# Nanobody mutations against a bacterial four-helix bundle protein

## Target and starting design

The target is a bacterial four-helix bundle protein, and the chain used here may be one domain of it. The site is a helical surface that mixes acidic, basic and hydrophobic side chains.

Target sequence: MGKIKSYEDLFVFQKADDLAVRIYEVTTAFPKHELYGLVSQMRRAAVSVPSNIVEGFTSHTRKEYVHFLRIAWGSLAELEYQIKFSKRIGYLKEKKVIDELVERTTEIGKMLNGLISKLKTSN

Starting nanobody (VHH) sequence: QVQLQESGGGLVQAGGSLRLSCVASGRTSSIYAMVWFRQAPGKERKFVAAIRSRGTSYAESVKGRFTISRDNAKNTVHLQMNSLKPEDTAVYYCHSITWRGGGEYWGKGTQVTVSS

Predicted starting complex, target first:
Amino acid sequence: MGKIKSYEDLFVFQKADDLAVRIYEVTTAFPKHELYGLVSQMRRAAVSVPSNIVEGFTSHTRKEYVHFLRIAWGSLAELEYQIKFSKRIGYLKEKKVIDELVERTTEIGKMLNGLISKLKTSN
Amino acid sequence: QVQLQESGGGLVQAGGSLRLSCVASGRTSSIYAMVWFRQAPGKERKFVAAIRSRGTSYAESVKGRFTISRDNAKNTVHLQMNSLKPEDTAVYYCHSITWRGGGEYWGKGTQVTVSS
């Protein structure tokens, strides 16, 4: 275990990365007619979260880092809405899967807010 | 701006093995993850396996039988398929996920047919 040297060492990135793959898995079961609709939108939102974390981490200033983390947070919020919407219209049926996805989005959101708060108050 | 070409499909008897390859070209540095999907006749595309810098993921139906791997020097992803079953019969598609979620790129697919 060493000092953070790459975005891959950030726990928030690891969690967001794993969630994105999980969304690809879960949305495989959605109706075929949603492939270019809701499925596409959910997968885009899911990948946008870790992508913006990477963009922020590799930026040159703390202000830019916070900016991209807020974009990641927005993409996460969009994904959380889409998960709940998928439950409401019957595409996600298993309570255990729904609870898992909601818990993971909540956890990542808390981690993003914590990181943003640290960056705004540090030195 | 990523091009993907699958190869290695074919006809194989149940219990046999095949190794699929997907060669990426173009802006390969933008690739975040490589994914295999498959599509059986009359069915939708289904997730099979994914590889990214942090590791691999597998659909439950293929865990223990399929292994995804990457050769970064050749921009190639492989899917080693062992203990093949008739239900593995499908067109297998390589799919790339690019950073920022903007680009979705697909290969043309390679047919895998598993006879009993």

Every structure and outcome described here is a computational prediction, not a measurement. Numbering is sequential along each chain and follows no antibody scheme.

In the starting model, the binder's CDR1 and CDR2 engage an acidic patch around target D17 and D18, while its framework rests against target E25 and T28. CDR3 stretches from target Y24 to S51 and E55. Each step mutates the incumbent, the best design up to that point, and is compared with it.

## Step 1: H95F and R100Q

Both positions are in CDR3. H95 only grazes target Y24, while R100 makes a backbone hydrogen bond to target S51 and a salt bridge with E55. With both mutations introduced, predicted affinity rises, and this variant becomes the incumbent.

F95 sits against target Y24, whereas Q100 gives up the arginine's contacts and only brushes target R44 and V47. The backbone bond to S51 passes to binder W99, and binder G102 gains one to Y24. Better aromatic packing is a plausible cause, but neither mutation is tested alone.

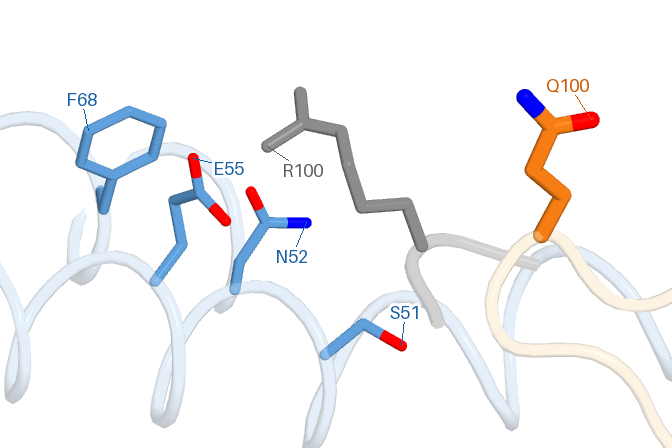
R100Q beside target S51, N52, E55 and F68, with the old side chain gray, the new one orange and target residues blue. Here and below, any dashes link polar atoms that lie close in one sampled model; some don't hold up in repeat predictions, and the text doesn't count them.

## Step 2: G101N and G102D

In CDR3, G101 lies loosely against target Y24, R43, R44 and V47, and the backbone of G102 hydrogen-bonds to target Y24 and S40. In comparison to the incumbent, the double mutant shows a large loss of predicted affinity and is discarded.

The model no longer places the binder reliably. Glycine fits tight spaces and allows backbone angles that other residues resist, and the loop may depend on either property.

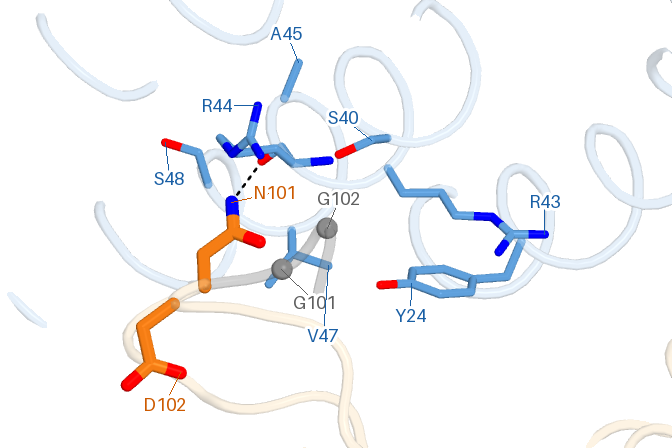
G101N and G102D with nearby target residues, including Y24, S40, R43, R44 and V47.

## Step 3: G101D

This step changes only G101, the glycine next to target R43 and R44. The predicted effect on target engagement is a sharp reduction, so the incumbent stays.

No dependable binding mode emerges. Although aspartate could in principle pair with those arginines, crowding or backbone strain probably outweighs any attraction.

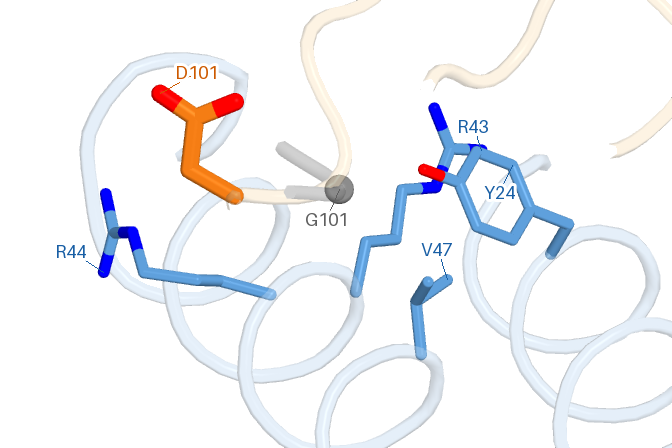
G101D laid onto the incumbent's pose, near target Y24, R43, R44 and V47.

## Step 4: T98S and G101A

T98 in CDR3 makes marginal contact with target V47, which G101 also borders. According to the prediction, the pair makes the binder much worse at holding the target, and it is dropped.

The binder's placement becomes uncertain. Even a methyl group may be too much at position 101, although the accompanying T98S prevents a firm attribution.

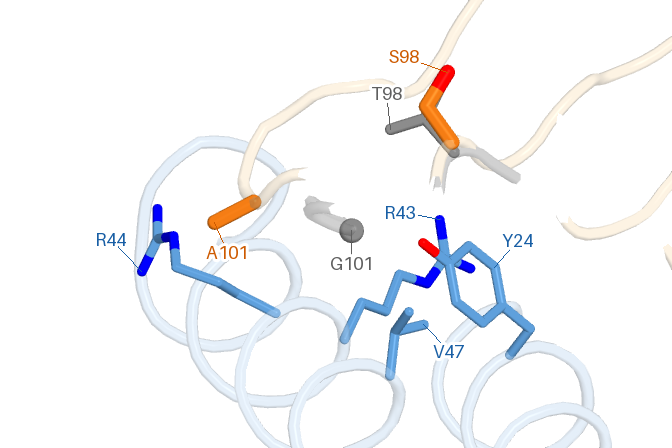
G101A and T98S laid onto the incumbent's pose, near target Y24, R43, R44 and V47.

## Step 5: I97L

I97 in CDR3 rests against the ring of target Y24. With leucine in its place, the binder is expected to underperform the incumbent by a wide margin, and isoleucine stays.

The prediction does not settle on a pose. Leucine matches isoleucine in size and hydrophobicity but branches farther from the backbone, which suggests that shape matters here.

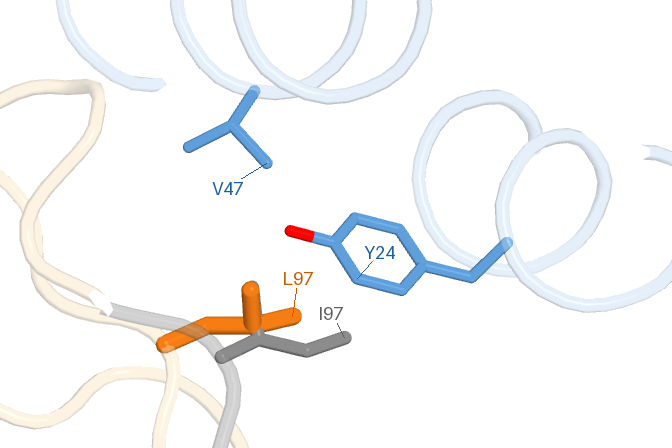
I97L with target Y24 and V47.

## Step 6: G102D

Here G102, whose backbone bonds to target Y24 and S40, changes alone. The mutation compromises predicted affinity and is not kept.

D102 holds no consistent contact with the target, so the aspartate may shift this part of the loop away from the surface. The loss is smaller than in step 2, implying that G101N adds to the damage there.

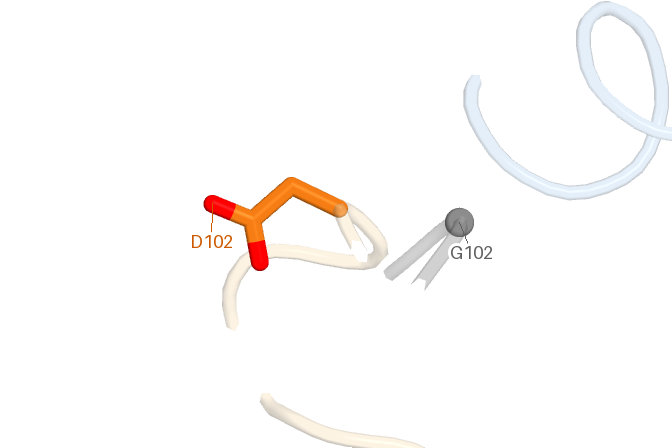
G102D with the incumbent laid onto the variant's pose, and no target residue close enough to be drawn.

## Step 7: F95H and G101S

F95, which lies against target Y24, reverts to histidine, and G101, beside target R44 and V47, becomes serine. With these mutations introduced, predicted affinity falls steeply, and the incumbent is unchanged.

The complex cannot be modelled with confidence. The starting design has a defined interface with H95, so suspicion falls on the serine, though this step does not separate the two.

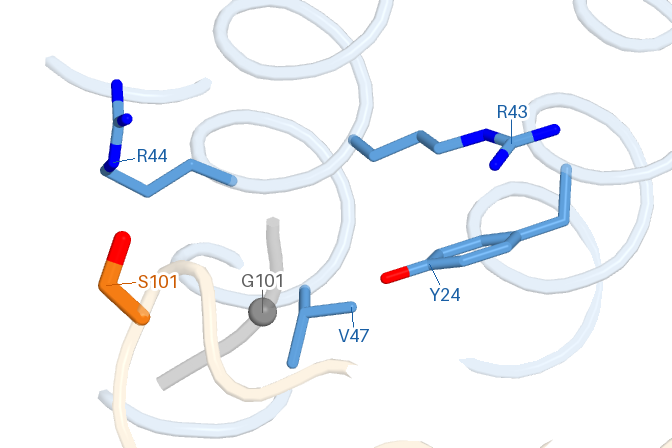
G101S laid onto the incumbent's pose, near target Y24, R43, R44 and V47.

## Step 8: R52P and I97F

R52 in CDR2 forms salt bridges with target D17 and D18 and leans on V21, while I97 contacts target Y24. Relative to the incumbent, this variant shows a severe loss of predicted affinity and is set aside.

No reliable pose results. Proline removes the positive charge and constrains the backbone, and phenylalanine adds bulk beside Y24. Either could be responsible.

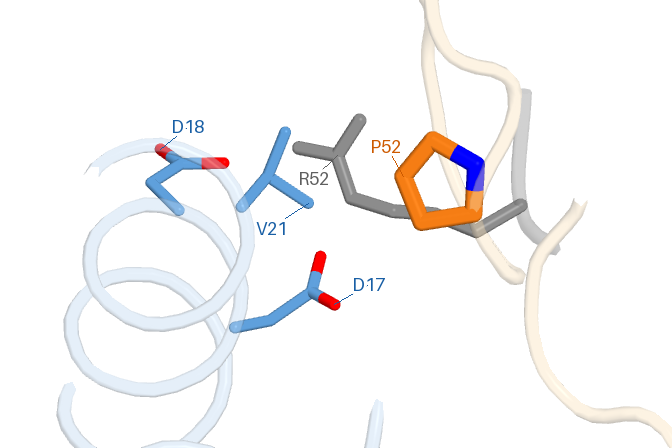
R52P laid onto the incumbent's pose, near target D17, D18 and V21.

## Step 9: Y32F and G102A

Y32 in CDR1 hydrogen-bonds to target D17, and G102 bonds through its backbone to target Y24 and S40. Modelled engagement is greatly reduced, and neither mutation is carried forward.

The binder's position is poorly defined. Phenylalanine lacks the hydroxyl that can bond to D17, and alanine may restrict the CDR3 backbone, but their shares of the loss are unknown.

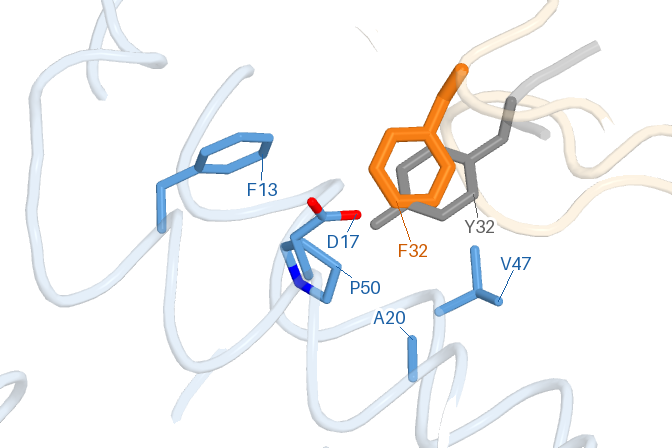
Y32F with target F13, D17, A20, V47 and P50.

## Step 10: I97F

I97, the neighbor of target Y24, now becomes phenylalanine with no other change. According to the prediction, the binder is far worse at holding the target, so the incumbent stands.

Again there is no trustworthy pose. Together with I97L, this suggests that the position needs isoleucine's particular shape as well as its hydrophobicity. I97F could also explain step 8 by itself, leaving the cost of R52P unresolved.

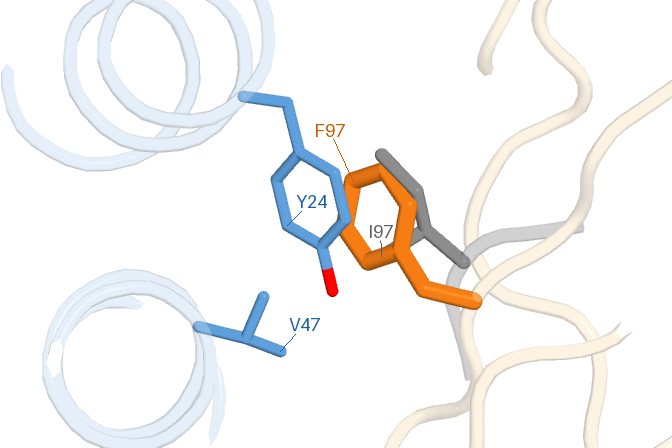
I97F laid onto the incumbent's pose, near target Y24 and V47.

## Step 11: T98S

This mutation removes a methyl group from T98, which lightly touches target V47. As long as it is included, the binder is expected to underperform the incumbent, and threonine is retained.

S98 keeps the faint contact, but binder G102 loses its bond to target Y24, and binder E104 leaves target Y36. The branched threonine may therefore help to shape CDR3. The milder loss than in step 4 points to an additional cost from G101A.

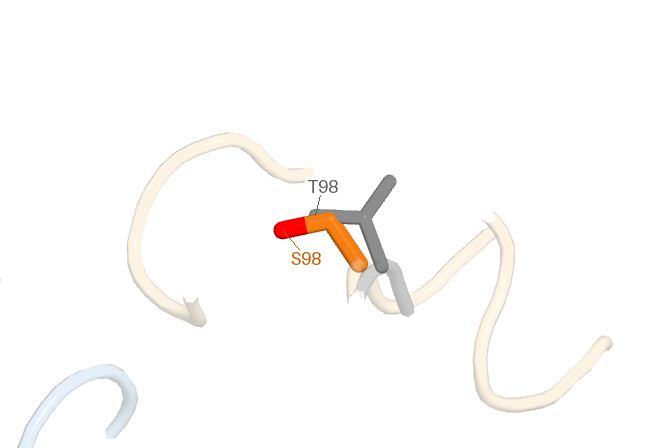
T98S, with no target residue close enough to be drawn.

## Step 12: R52K

R52 pairs with target D17 and D18 and contacts V21, and lysine preserves its charge. The mutation lowers predicted affinity and is rejected.

K52 keeps the same partners, but binder R54 loses its salt bridge to target D17, and binder F47 and E104 lose contact with target V21 and Y36, respectively. Arginine's broad, flat end group may position the binder more precisely, although the contacts at position 52 do not themselves explain the difference.

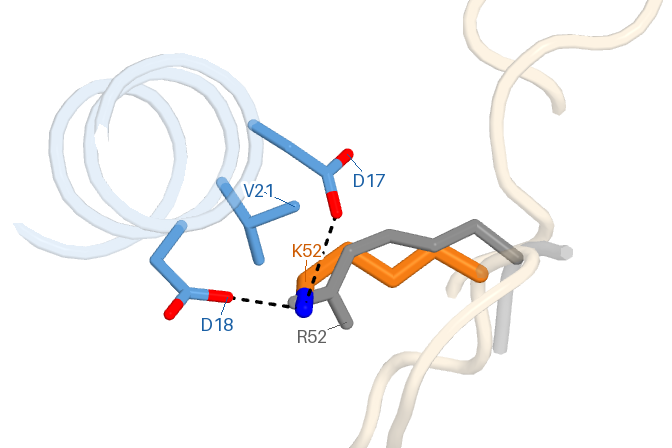
R52K with target D17, D18 and V21.

## Step 13: G101H

Histidine replaces the glycine that skims target Y24, R43, R44 and V47. With G101H introduced, computed affinity drops sharply, and the incumbent remains.

The model finds no convincing placement. An imidazole ring fares as poorly as the aspartate in step 3, consistent with a limit set by space or backbone geometry more than by charge.

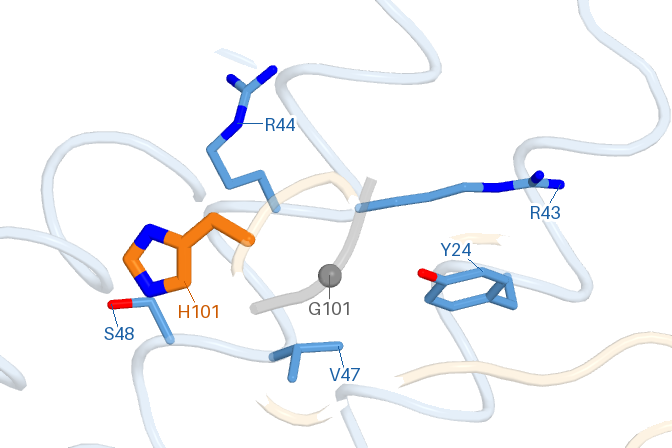
G101H laid onto the incumbent's pose, near target Y24, R43, R44, V47 and S48.

## Step 14: Q100Y

Q100 has only glancing contact with target R44 and V47. In comparison to the incumbent, the binder carrying Q100Y shows a gain in predicted affinity and takes its place.

Y100 lies against target S51 and N52, bonds to S51 through its backbone and hydrogen-bonds to E55. Binder Y32 and I97 regain contact with target V47, and framework E44 reaches target K32, while the backbone bonds from binder W99 to S51 and G102 to Y24 disappear. Tyrosine probably suits this spot because its ring covers the helix surface while its hydroxyl reaches the carboxylate.

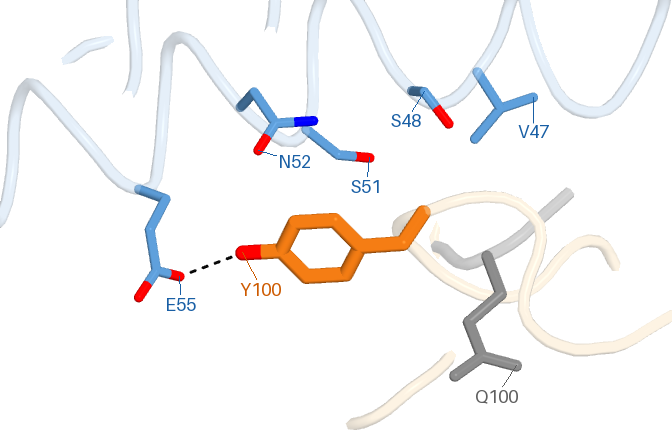
Q100Y with target V47, S48, S51, N52 and E55.

## Step 15: R54V

R54 in CDR2 forms salt bridges with target D17 and D18, contacts F13 and Q14, and bonds to the Q14 backbone. The predicted effect of R54V is improved engagement, and the variant becomes the incumbent.

The new valine nestles against target E8, F13 and D17. Binder R52 already pairs with the aspartates, so a second arginine may add little, whereas a compact hydrophobic group can cover F13 without the cost of immobilizing a long side chain.

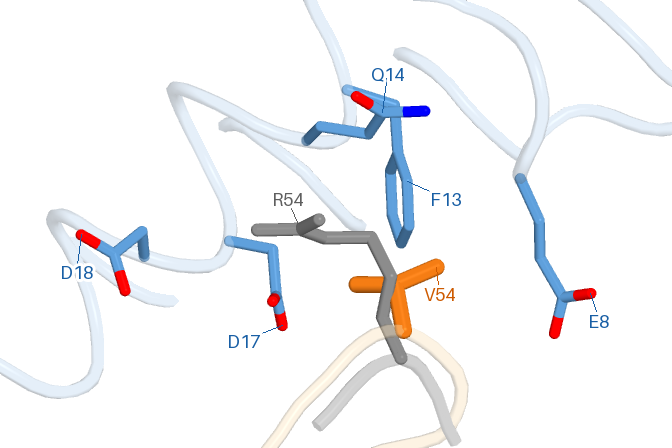
R54V with target E8, F13, Q14, D17 and D18.

## Step 16: Y100R

Y100, which contacts target S51 and hydrogen-bonds to E55, returns to the starting arginine. According to the prediction, this makes the binder much worse at holding the target, and tyrosine stays.

R100 preserves the S51 contacts, hydrogen-bonds to target N52 and forms a salt bridge with E55. These contacts do not explain the loss. A rigid ring may simply fit better than a flexible charged chain, as tyrosine also outperforms glutamine here.

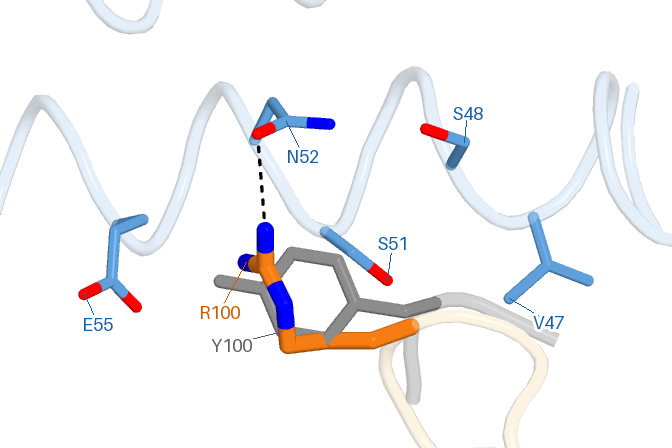
Y100R with target V47, S48, S51, N52 and E55.

## Step 17: Y100S and G101R

Y100 engages target S51 and E55, and G101 sits lightly against target R44 and V47. With both replaced, the binder is expected to fall far behind the incumbent, and the pair is discarded.

The pose becomes unreliable. Serine removes the ring, while arginine puts bulk and positive charge beside target R44. Both changes plausibly contribute.

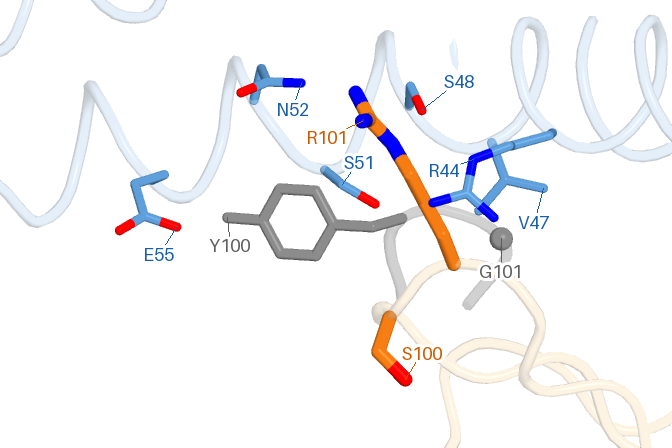
Y100S and G101R laid onto the incumbent's pose, near target R44, V47, S48, S51, N52 and E55.

## Final design

The best design overall comes from step 15 and differs from the start by R54V, H95F and R100Y. It is predicted to bind far better than the starting nanobody, with a confidently modelled interface.

Final sequence: QVQLQESGGGLVQAGGSLRLSCVASGRTSSIYAMVWFRQAPGKERKFVAAIRSVGTSYAESVKGRFTISRDNAKNTVHLQMNSLKPEDTAVYYCFSITWYGGGEYWGKGTQVTVSS

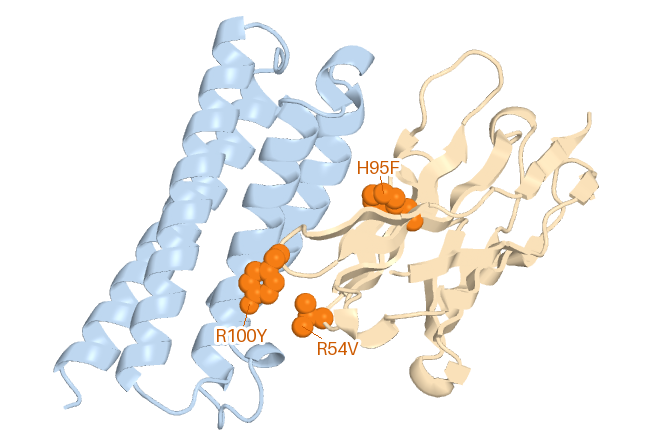
The final complex, with the target pale blue, the binder pale orange and side chains that differ from the start shown as orange spheres.

## What the target wants from a binder

The predictions favor hydrophobic packing on target Y24 and V47. Binder F95 and I97 supply it, with isoleucine preferred over leucine or phenylalanine at position 97. Farther along CDR3, W99 covers target F13, S51 and V54, and position 100 does best with a tyrosine spanning target S51 and E55.

At target D17 and D18, the models favor arginine over lysine at binder position 52, with a compact valine at position 54 against target F13. Binder Y32 and S53 hydrogen-bond to target D17 and E8, respectively, and framework F37, E44 and F47 extend the interface over target V21, E25, T28 and K32, though none of these binder residues is tested alone.

The predictions most consistently disfavor replacing binder G101, since every variant that does so fares far worse. G102 and T98 also appear worth preserving, probably for loop shape. Adding salt bridges for their own sake is not supported: at binder positions 54 and 100, uncharged side chains are predicted to outperform arginines that form them.